Side-chain changes in a minibinder against an IS3 family transposase

A site that mixes aromatic and aliphatic side chains with charged ones poses a problem of balance: a binder has to cover nonpolar surface without leaving nearby charges stripped of water and unpaired. The target here, an IS3 family transposase from Actinomycetes (possibly a single domain of it), presented such a site on a largely helical surface. All structures were computed rather than measured, so every effect on binding should be read as a prediction.

Target sequence: MNRFQFVEDHKDAYGVKRLCEVVEVARSSFYAWLDSAGRRAAKATDDAVLAARIRVLQDPAQGGGLGP

Starting minibinder, 93 residues: SAARIYKRFSKDAHKLFLKLKKLKSDKEKRKLYKKEMRKLRKKYRKKMPKAHKANFYMQYRFFAKLNRREGLGTDEEDEDDIEAAEEERAAAQ

The predicted pose of the binder on its target:
């Protein structure tokens, strides 16, 4: 179980400060976790786009079938 | 589904939290807290799939601690809290 997920799931009912005290995490750590979750999603998208662009640049015969 | 069960459990826990805040007597708060928290644990542990029981007991203990820190339950962990910790450890194996 992710303690940060518990805080996010219940913050509207109890507030972040109170929940962070209960699960014994710093509020700053919770907000960092929340930011990193957003960054991980954006990074995964960016990495997929970058990987696709790299494959296009590295394989000029892409339409021709046989790779190296 | 476990997600639906967690949502219902959390809603019931929050309703109890609000009900306890309306009581004026610490004695009545502690009495209602012990009765209702025990009911919640018994009700929802039966509904939780085996794979989710460790997480359920952990969340139960978070809600119990939440009430204690707000002065809405016992002053410290009681027998029910200790049993829930043991149940969490057993379910995690």
């Amino acid at each position: 179980m992710n303690r940060f997920q518990f805080v996010e799931d219940h913050k509207d009912a109890y507030g972040v400060k109170r929940l962070c005290e209960v699960v014994e995490v710093a509020r700053s750590s919770f907000y960092a976790w929340l930011d990193s979750a957003g960054r991980r999603a954006a990074k995964a998208t960016d990495d997929a786009v970058l990987a696709a662009r790299i494959r296009v640049l590295q394989d000029p015969a892409q339409g021709g079938g046989l790779g190296p | 589904s476990a997600a639906r069960i967690y949502k219902r459990f959390s809603k019931d826990a929050h309703k109890l939290f609000l009900k306890l805040k309306k009581l004026k007597s610490d004695k009545e708060k502690r009495k209602l807290y012990k009765k209702e928290m025990r009911k919640l644990r018994k009700k929802y542990r039966k509904k939780m799939p085996k794979a989710h029981k460790a997480n359920f007991y952990m969340q139960y203990r978070f809600f119990a601690k939440l009430n204690r820190r707000e002065g809405l339950g016992t002053d410290e962990e009681d027998e029910d809290d200790i049993e829930a910790a043991e149940e969490e450890r057993a379910a995690a194996q």

Each variant was made from, and compared with, the best design so far, called the baseline.

(1) The change K65E reversed a charge on binder helix 3, where the lysine had formed a salt bridge with target E24, rested against target V22 and hydrogen-bonded to its backbone. The variant scored far below the baseline, and no reliable bound arrangement emerged. Glutamate cannot donate that hydrogen bond and was probably repelled by target E24.

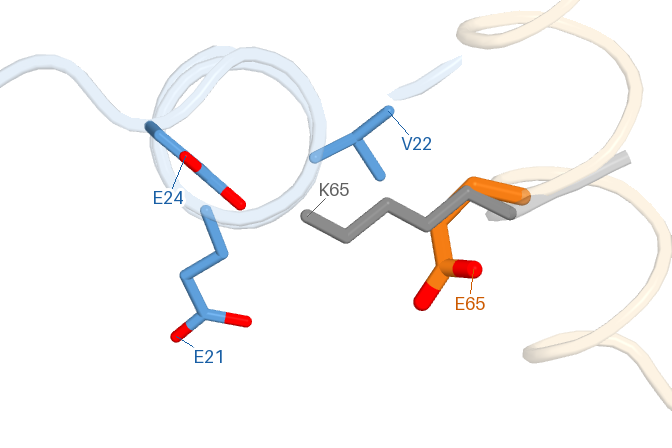
K65E near target E21, V22 and E24, with the old side chain in gray, the new one in orange and target residues in blue. Only one of the repeated predictions is pictured each time, with dashes for its possible hydrogen bonds; the description keeps to bonds found in a majority of the models.

(2) K65M replaced the same lysine, the partner of target V22 and E24, with an uncharged chain of similar length. This was expected to reduce affinity greatly. Methionine still touched target V22 but made neither polar interaction. Elsewhere, binder F62 lost contact with target V22 and binder R69 lost its salt bridge to target E21, although binder H14 gained a hydrogen bond to target Y14. Both substitutions suggested that position 65 depended on the charged amino group.

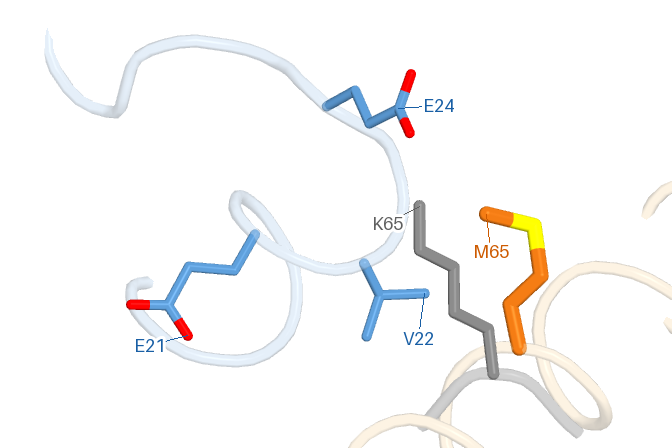
K65M shown with target E21, V22 and E24.

(3) L66I altered the branching of a helix 3 residue that lay against target Y14, R18 and V22. The variant scored about level with the baseline and was not kept. Isoleucine retained target Y14 and V22 but no longer reached R18, suggesting some tolerance for shape as long as the side chain stayed nonpolar.

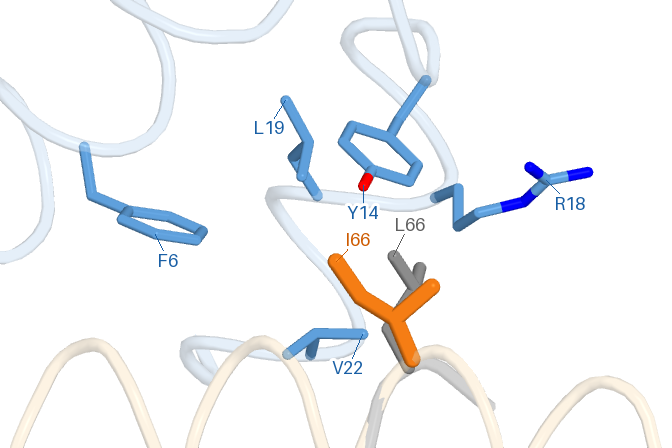
L66I among target F6, Y14, R18, L19 and V22.

(4) N55S, M58F, Q59H and F62A were combined on helix 3. Binder N55 and M58 had no stable target contact, whereas Q59 touched target F6, and F62 covered target F6, V22 and V23. The combination fell far below the baseline and could not be placed on the target with confidence. Losing the F62 ring plausibly uncovered a nonpolar patch, but its effect could not be separated from the others.

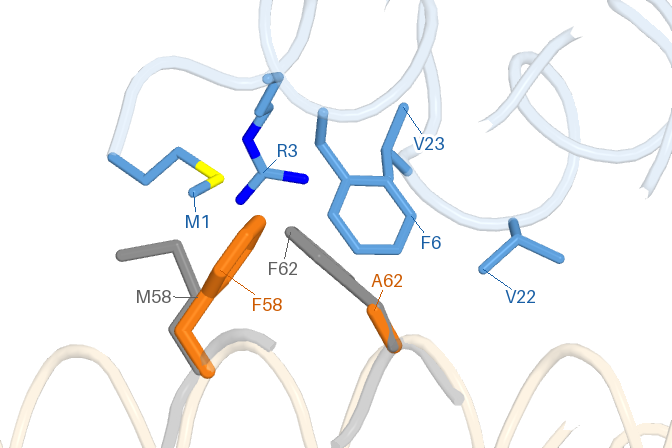
F62A and M58F beside target M1, R3, F6, V22 and V23.

(5) S10N and A13Y on binder helix 1 accompanied N55Y and Q59Y on helix 3. Binder S10 and A13 had only grazed target H10 and Y14, respectively; N55 had no lasting partner, and Q59 lay on target F6. A large loss of affinity was predicted, with no well-defined complex. Every replacement was bulkier, so crowding was a possible cause, though no single change could be blamed.

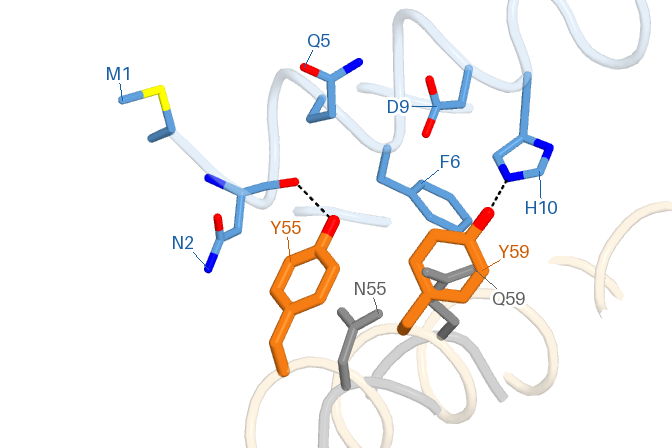
Q59Y and N55Y with target M1, N2, Q5, F6, D9 and H10.

(6) A2V, N55Y, F62A and K65R came together. Binder A2, on helix 1, and N55 made no consistent contact, while F62 covered target F6, V22 and V23, and K65 engaged target V22 and E24. This variant scored far below the baseline, and its binding position was uncertain. It shared F62A with variant 4, consistent with a need for the ring, but it did not reveal whether arginine alone could replace K65.

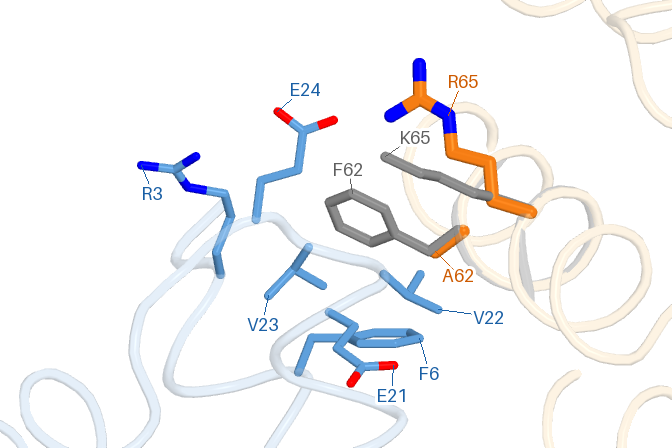
F62A and K65R, laid onto the earlier design's pose, near target R3, F6, E21, V22, V23 and E24.

(7) L66D put a short acid in place of the leucine that met target Y14, R18 and V22. The change was expected to reduce affinity sharply, and the model gave no dependable complex. Although target R18 offered a positive charge nearby, burying a carboxylate beside target Y14 and V22 probably cost too much, a penalty that isoleucine had avoided.

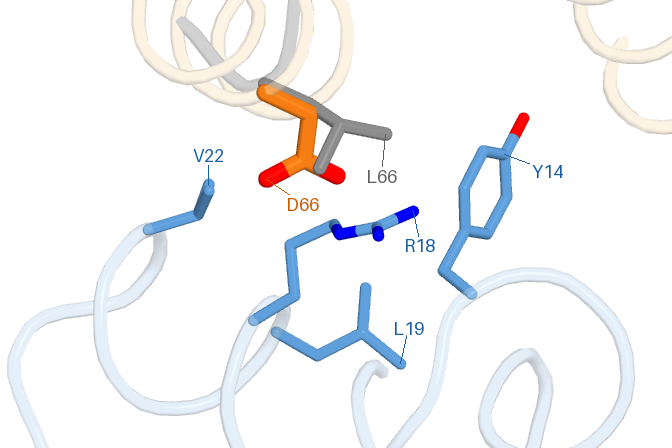
L66D, superimposed on the earlier design's pose, with target Y14, R18, L19 and V22.

(8) S10T added a methyl group to the helix 1 serine that lightly brushed target H10. The variant scored far below the baseline and had no reliable placement. So faint a contact did not explain so large an effect; the position may have had little room for a branched side chain.

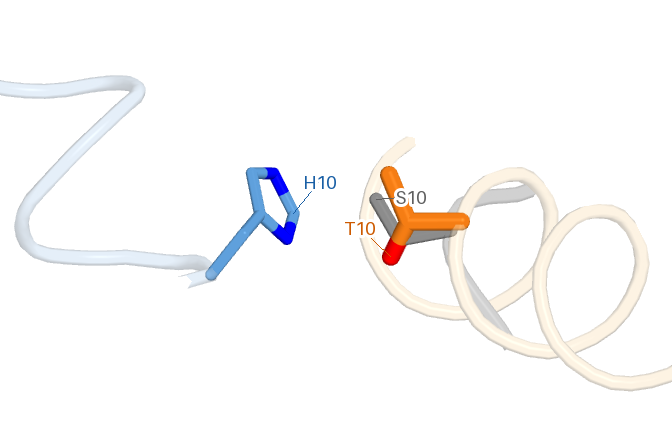
S10T, laid onto the earlier design's pose, next to target H10.

(9) N67F introduced an aromatic ring on helix 3, where asparagine had made no persistent target contact. It scored above the starting design and became the baseline. The phenylalanine had no stable contact either, but binder H14 gained a hydrogen bond to target Y14 while losing its packing against target A13, and binder K21 was no longer close to the like-charged target R18. The benefit was therefore probably indirect, perhaps a shift that eased repulsion.

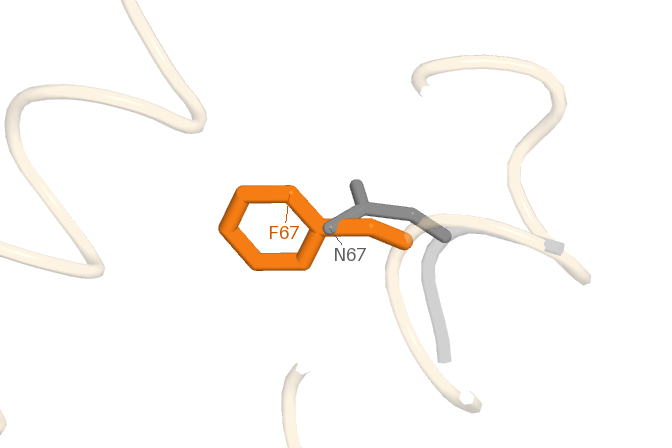
N67F on the binder, with no target residue near enough to be drawn.

(10) R69A removed the helix 3 arginine that paired with target E21. Predicted affinity was essentially unchanged, and the baseline kept its arginine. Alanine gave up the salt bridge and touched target R18 instead. The ion pair apparently contributed little, as is common where water competes for both charges, or else the new contact offset its loss.

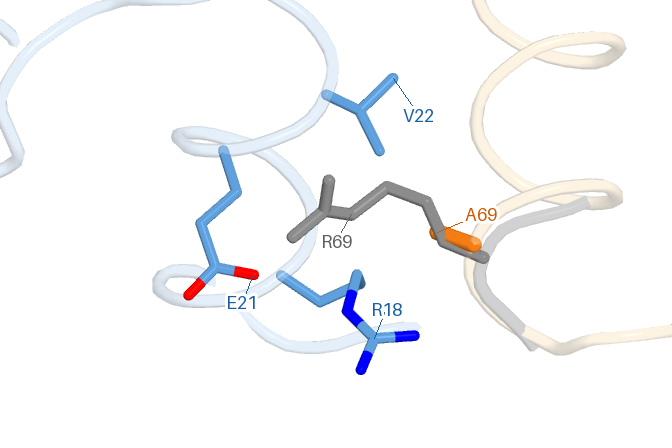
R69A alongside target R18, E21 and V22.

(11) H14N and F17L on helix 1 were joined by N55D and F62L on helix 3. Binder H14 and F17 had both rested on target Y14, the histidine also hydrogen-bonding to it; N55 had no regular partner, and F62 contacted target R3, F6, V22 and V23. The result scored far below the baseline, without a trustworthy bound structure. Removing several rings at once probably thinned the packing, although their separate contributions were unresolved.

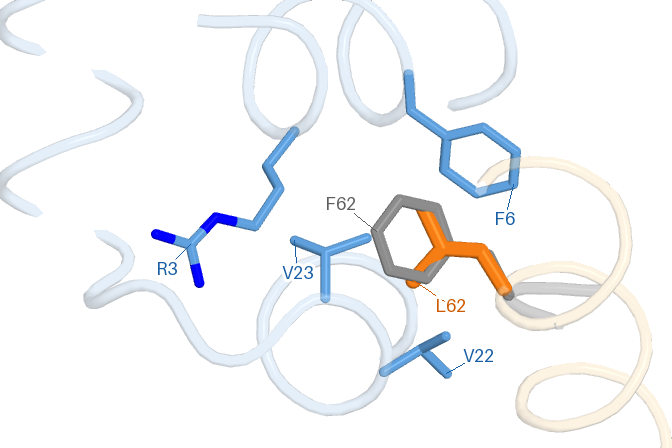
F62L, placed on the earlier design's pose, with target R3, F6, V22 and V23.

(12) F62I changed only the ring that spanned target R3, F6, V22 and V23. It was expected to reduce affinity and was discarded. Isoleucine held target F6 and V23 but lost R3 and V22, and new contacts of binder H14 with target A13 and binder R69 with target E21 did not compensate. The position seemed to need breadth as well as nonpolar character.

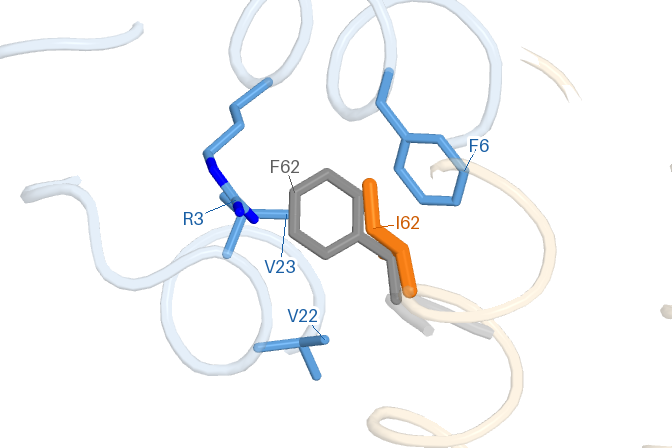
F62I facing target R3, F6, V22 and V23.

(13) G71V replaced a helix 3 glycine that had no sustained contact with the target. The variant scored above the baseline and was carried forward with N67F. Valine made no stable contact itself, but binder F67 now lay against target Y14, while the salt bridge from binder R69 to target E21 disappeared. Restricting a flexible backbone may have helped seat the ring, about one helical turn away.

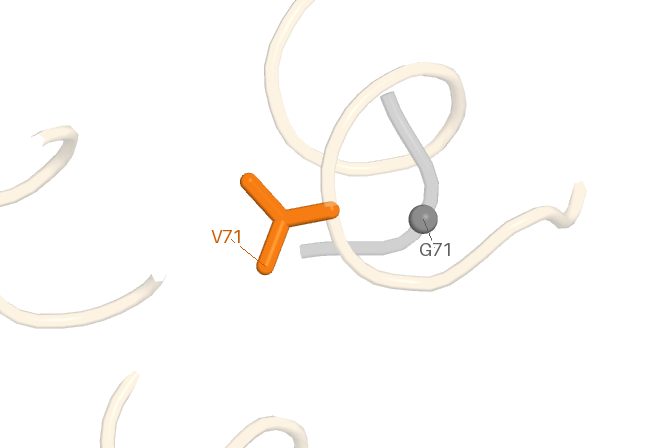
G71V, with the old binder laid onto the new pose and no target residue close enough to be drawn.

(14) M58F placed a ring on helix 3 where methionine had only skimmed target M1. This change scored below the baseline and was not retained. Phenylalanine packed against target M1 and R3, so the contacts alone did not account for the decline. A rigid, bulky group may have fitted poorly beside the start of the target chain.

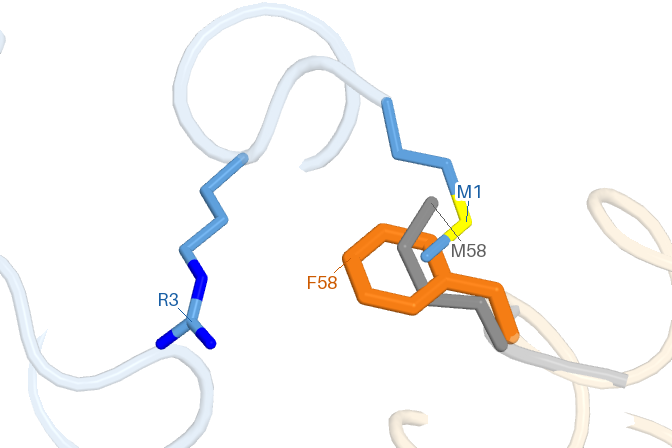
M58F next to target M1 and R3.

(15) M58T, Q59R, F63I and F67Y were made together along helix 3. Binder M58 had grazed target M1, Q59 had touched target M1 and F6, F63 had covered target F6, H10 and Y14, and F67 had rested on target Y14. The set was expected to enhance affinity and became the baseline. Binder T58 now packed against target M1, and the other replacements kept their predecessors' partners, with R59 adding a salt bridge to target D9 and Y67 a hydrogen bond to target Y14. On helix 1, binder Y6 packed against and hydrogen-bonded to target H10, and binder H14 exchanged its hydrogen bond to target Y14 for one to the backbone of target A13. Polar bonds added around preserved packing probably explained the gain, which belonged to the set as a whole.

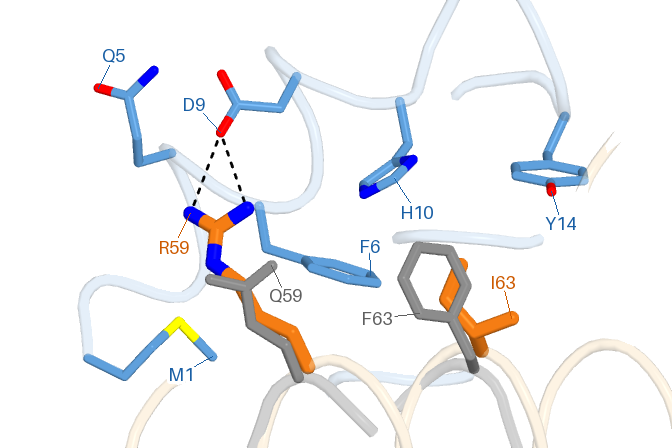
Q59R and F63I with target M1, Q5, F6, D9, H10 and Y14.

(16) R59Q restored glutamine where arginine had touched target M1 and F6 and paired with target D9. The reversion scored below the baseline, so arginine stayed. Glutamine preserved the packing but lost the salt bridge, and binder H14 lost its hydrogen bond to the backbone of target A13. This isolated a contribution from R59, most likely through charge pairing.

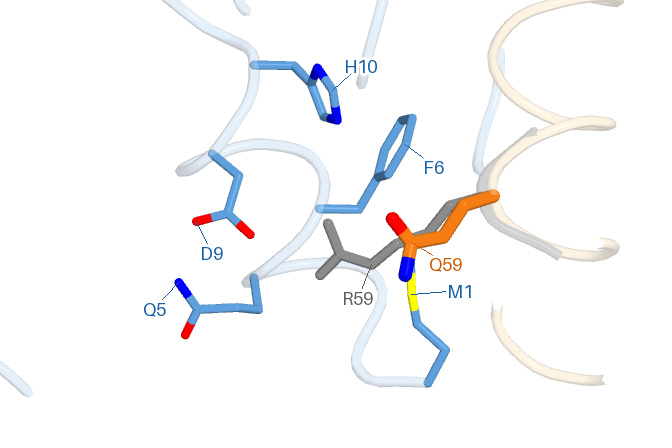
R59Q near target M1, Q5, F6, D9 and H10.

The best design was variant 15, carrying M58T, Q59R, F63I, N67Y and G71V relative to the start. It scored far above the starting design, and its interface was predicted with confidence.

Final sequence: SAARIYKRFSKDAHKLFLKLKKLKSDKEKRKLYKKEMRKLRKKYRKKMPKAHKANFYTRYRFIAKLYRREVLGTDEEDEDDIEAAEEERAAAQ

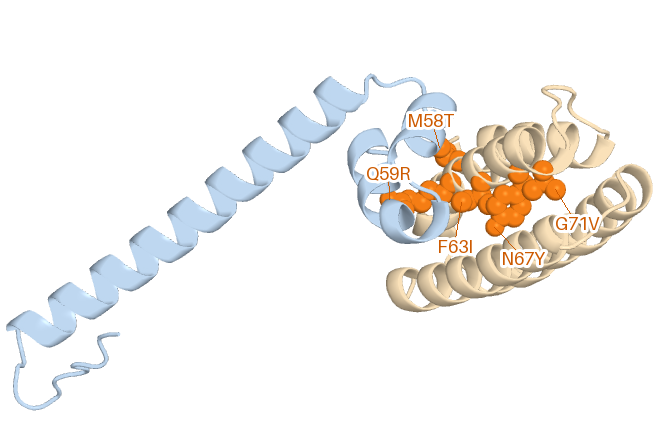
The whole final complex, with the target in pale blue, the binder in pale orange and side chains that differ from the start as orange spheres.

Overall, the predictions favored a nonpolar face on binder helix 3, with a broad aromatic ring at position 62 over target F6, V22 and V23, phenylalanine or isoleucine at 63, and leucine or isoleucine at 66. Target Y14 was further enclosed by binder H14, F17 and an aromatic residue at 67, apparently aided by valine at 71, while binder Y6 engaged target H10. Around this core they favored complementary charges, namely lysine at 65 for target E24 and the V22 backbone, and arginine at 59 for target D9. Binder E70 paired with target R18 but was never varied, and the pairing with target E21 appeared dispensable. The predictions argued against removing or reversing the charge at binder position 65, placing an acid at 66, shrinking the ring at 62, or introducing threonine at 10 or phenylalanine at 58.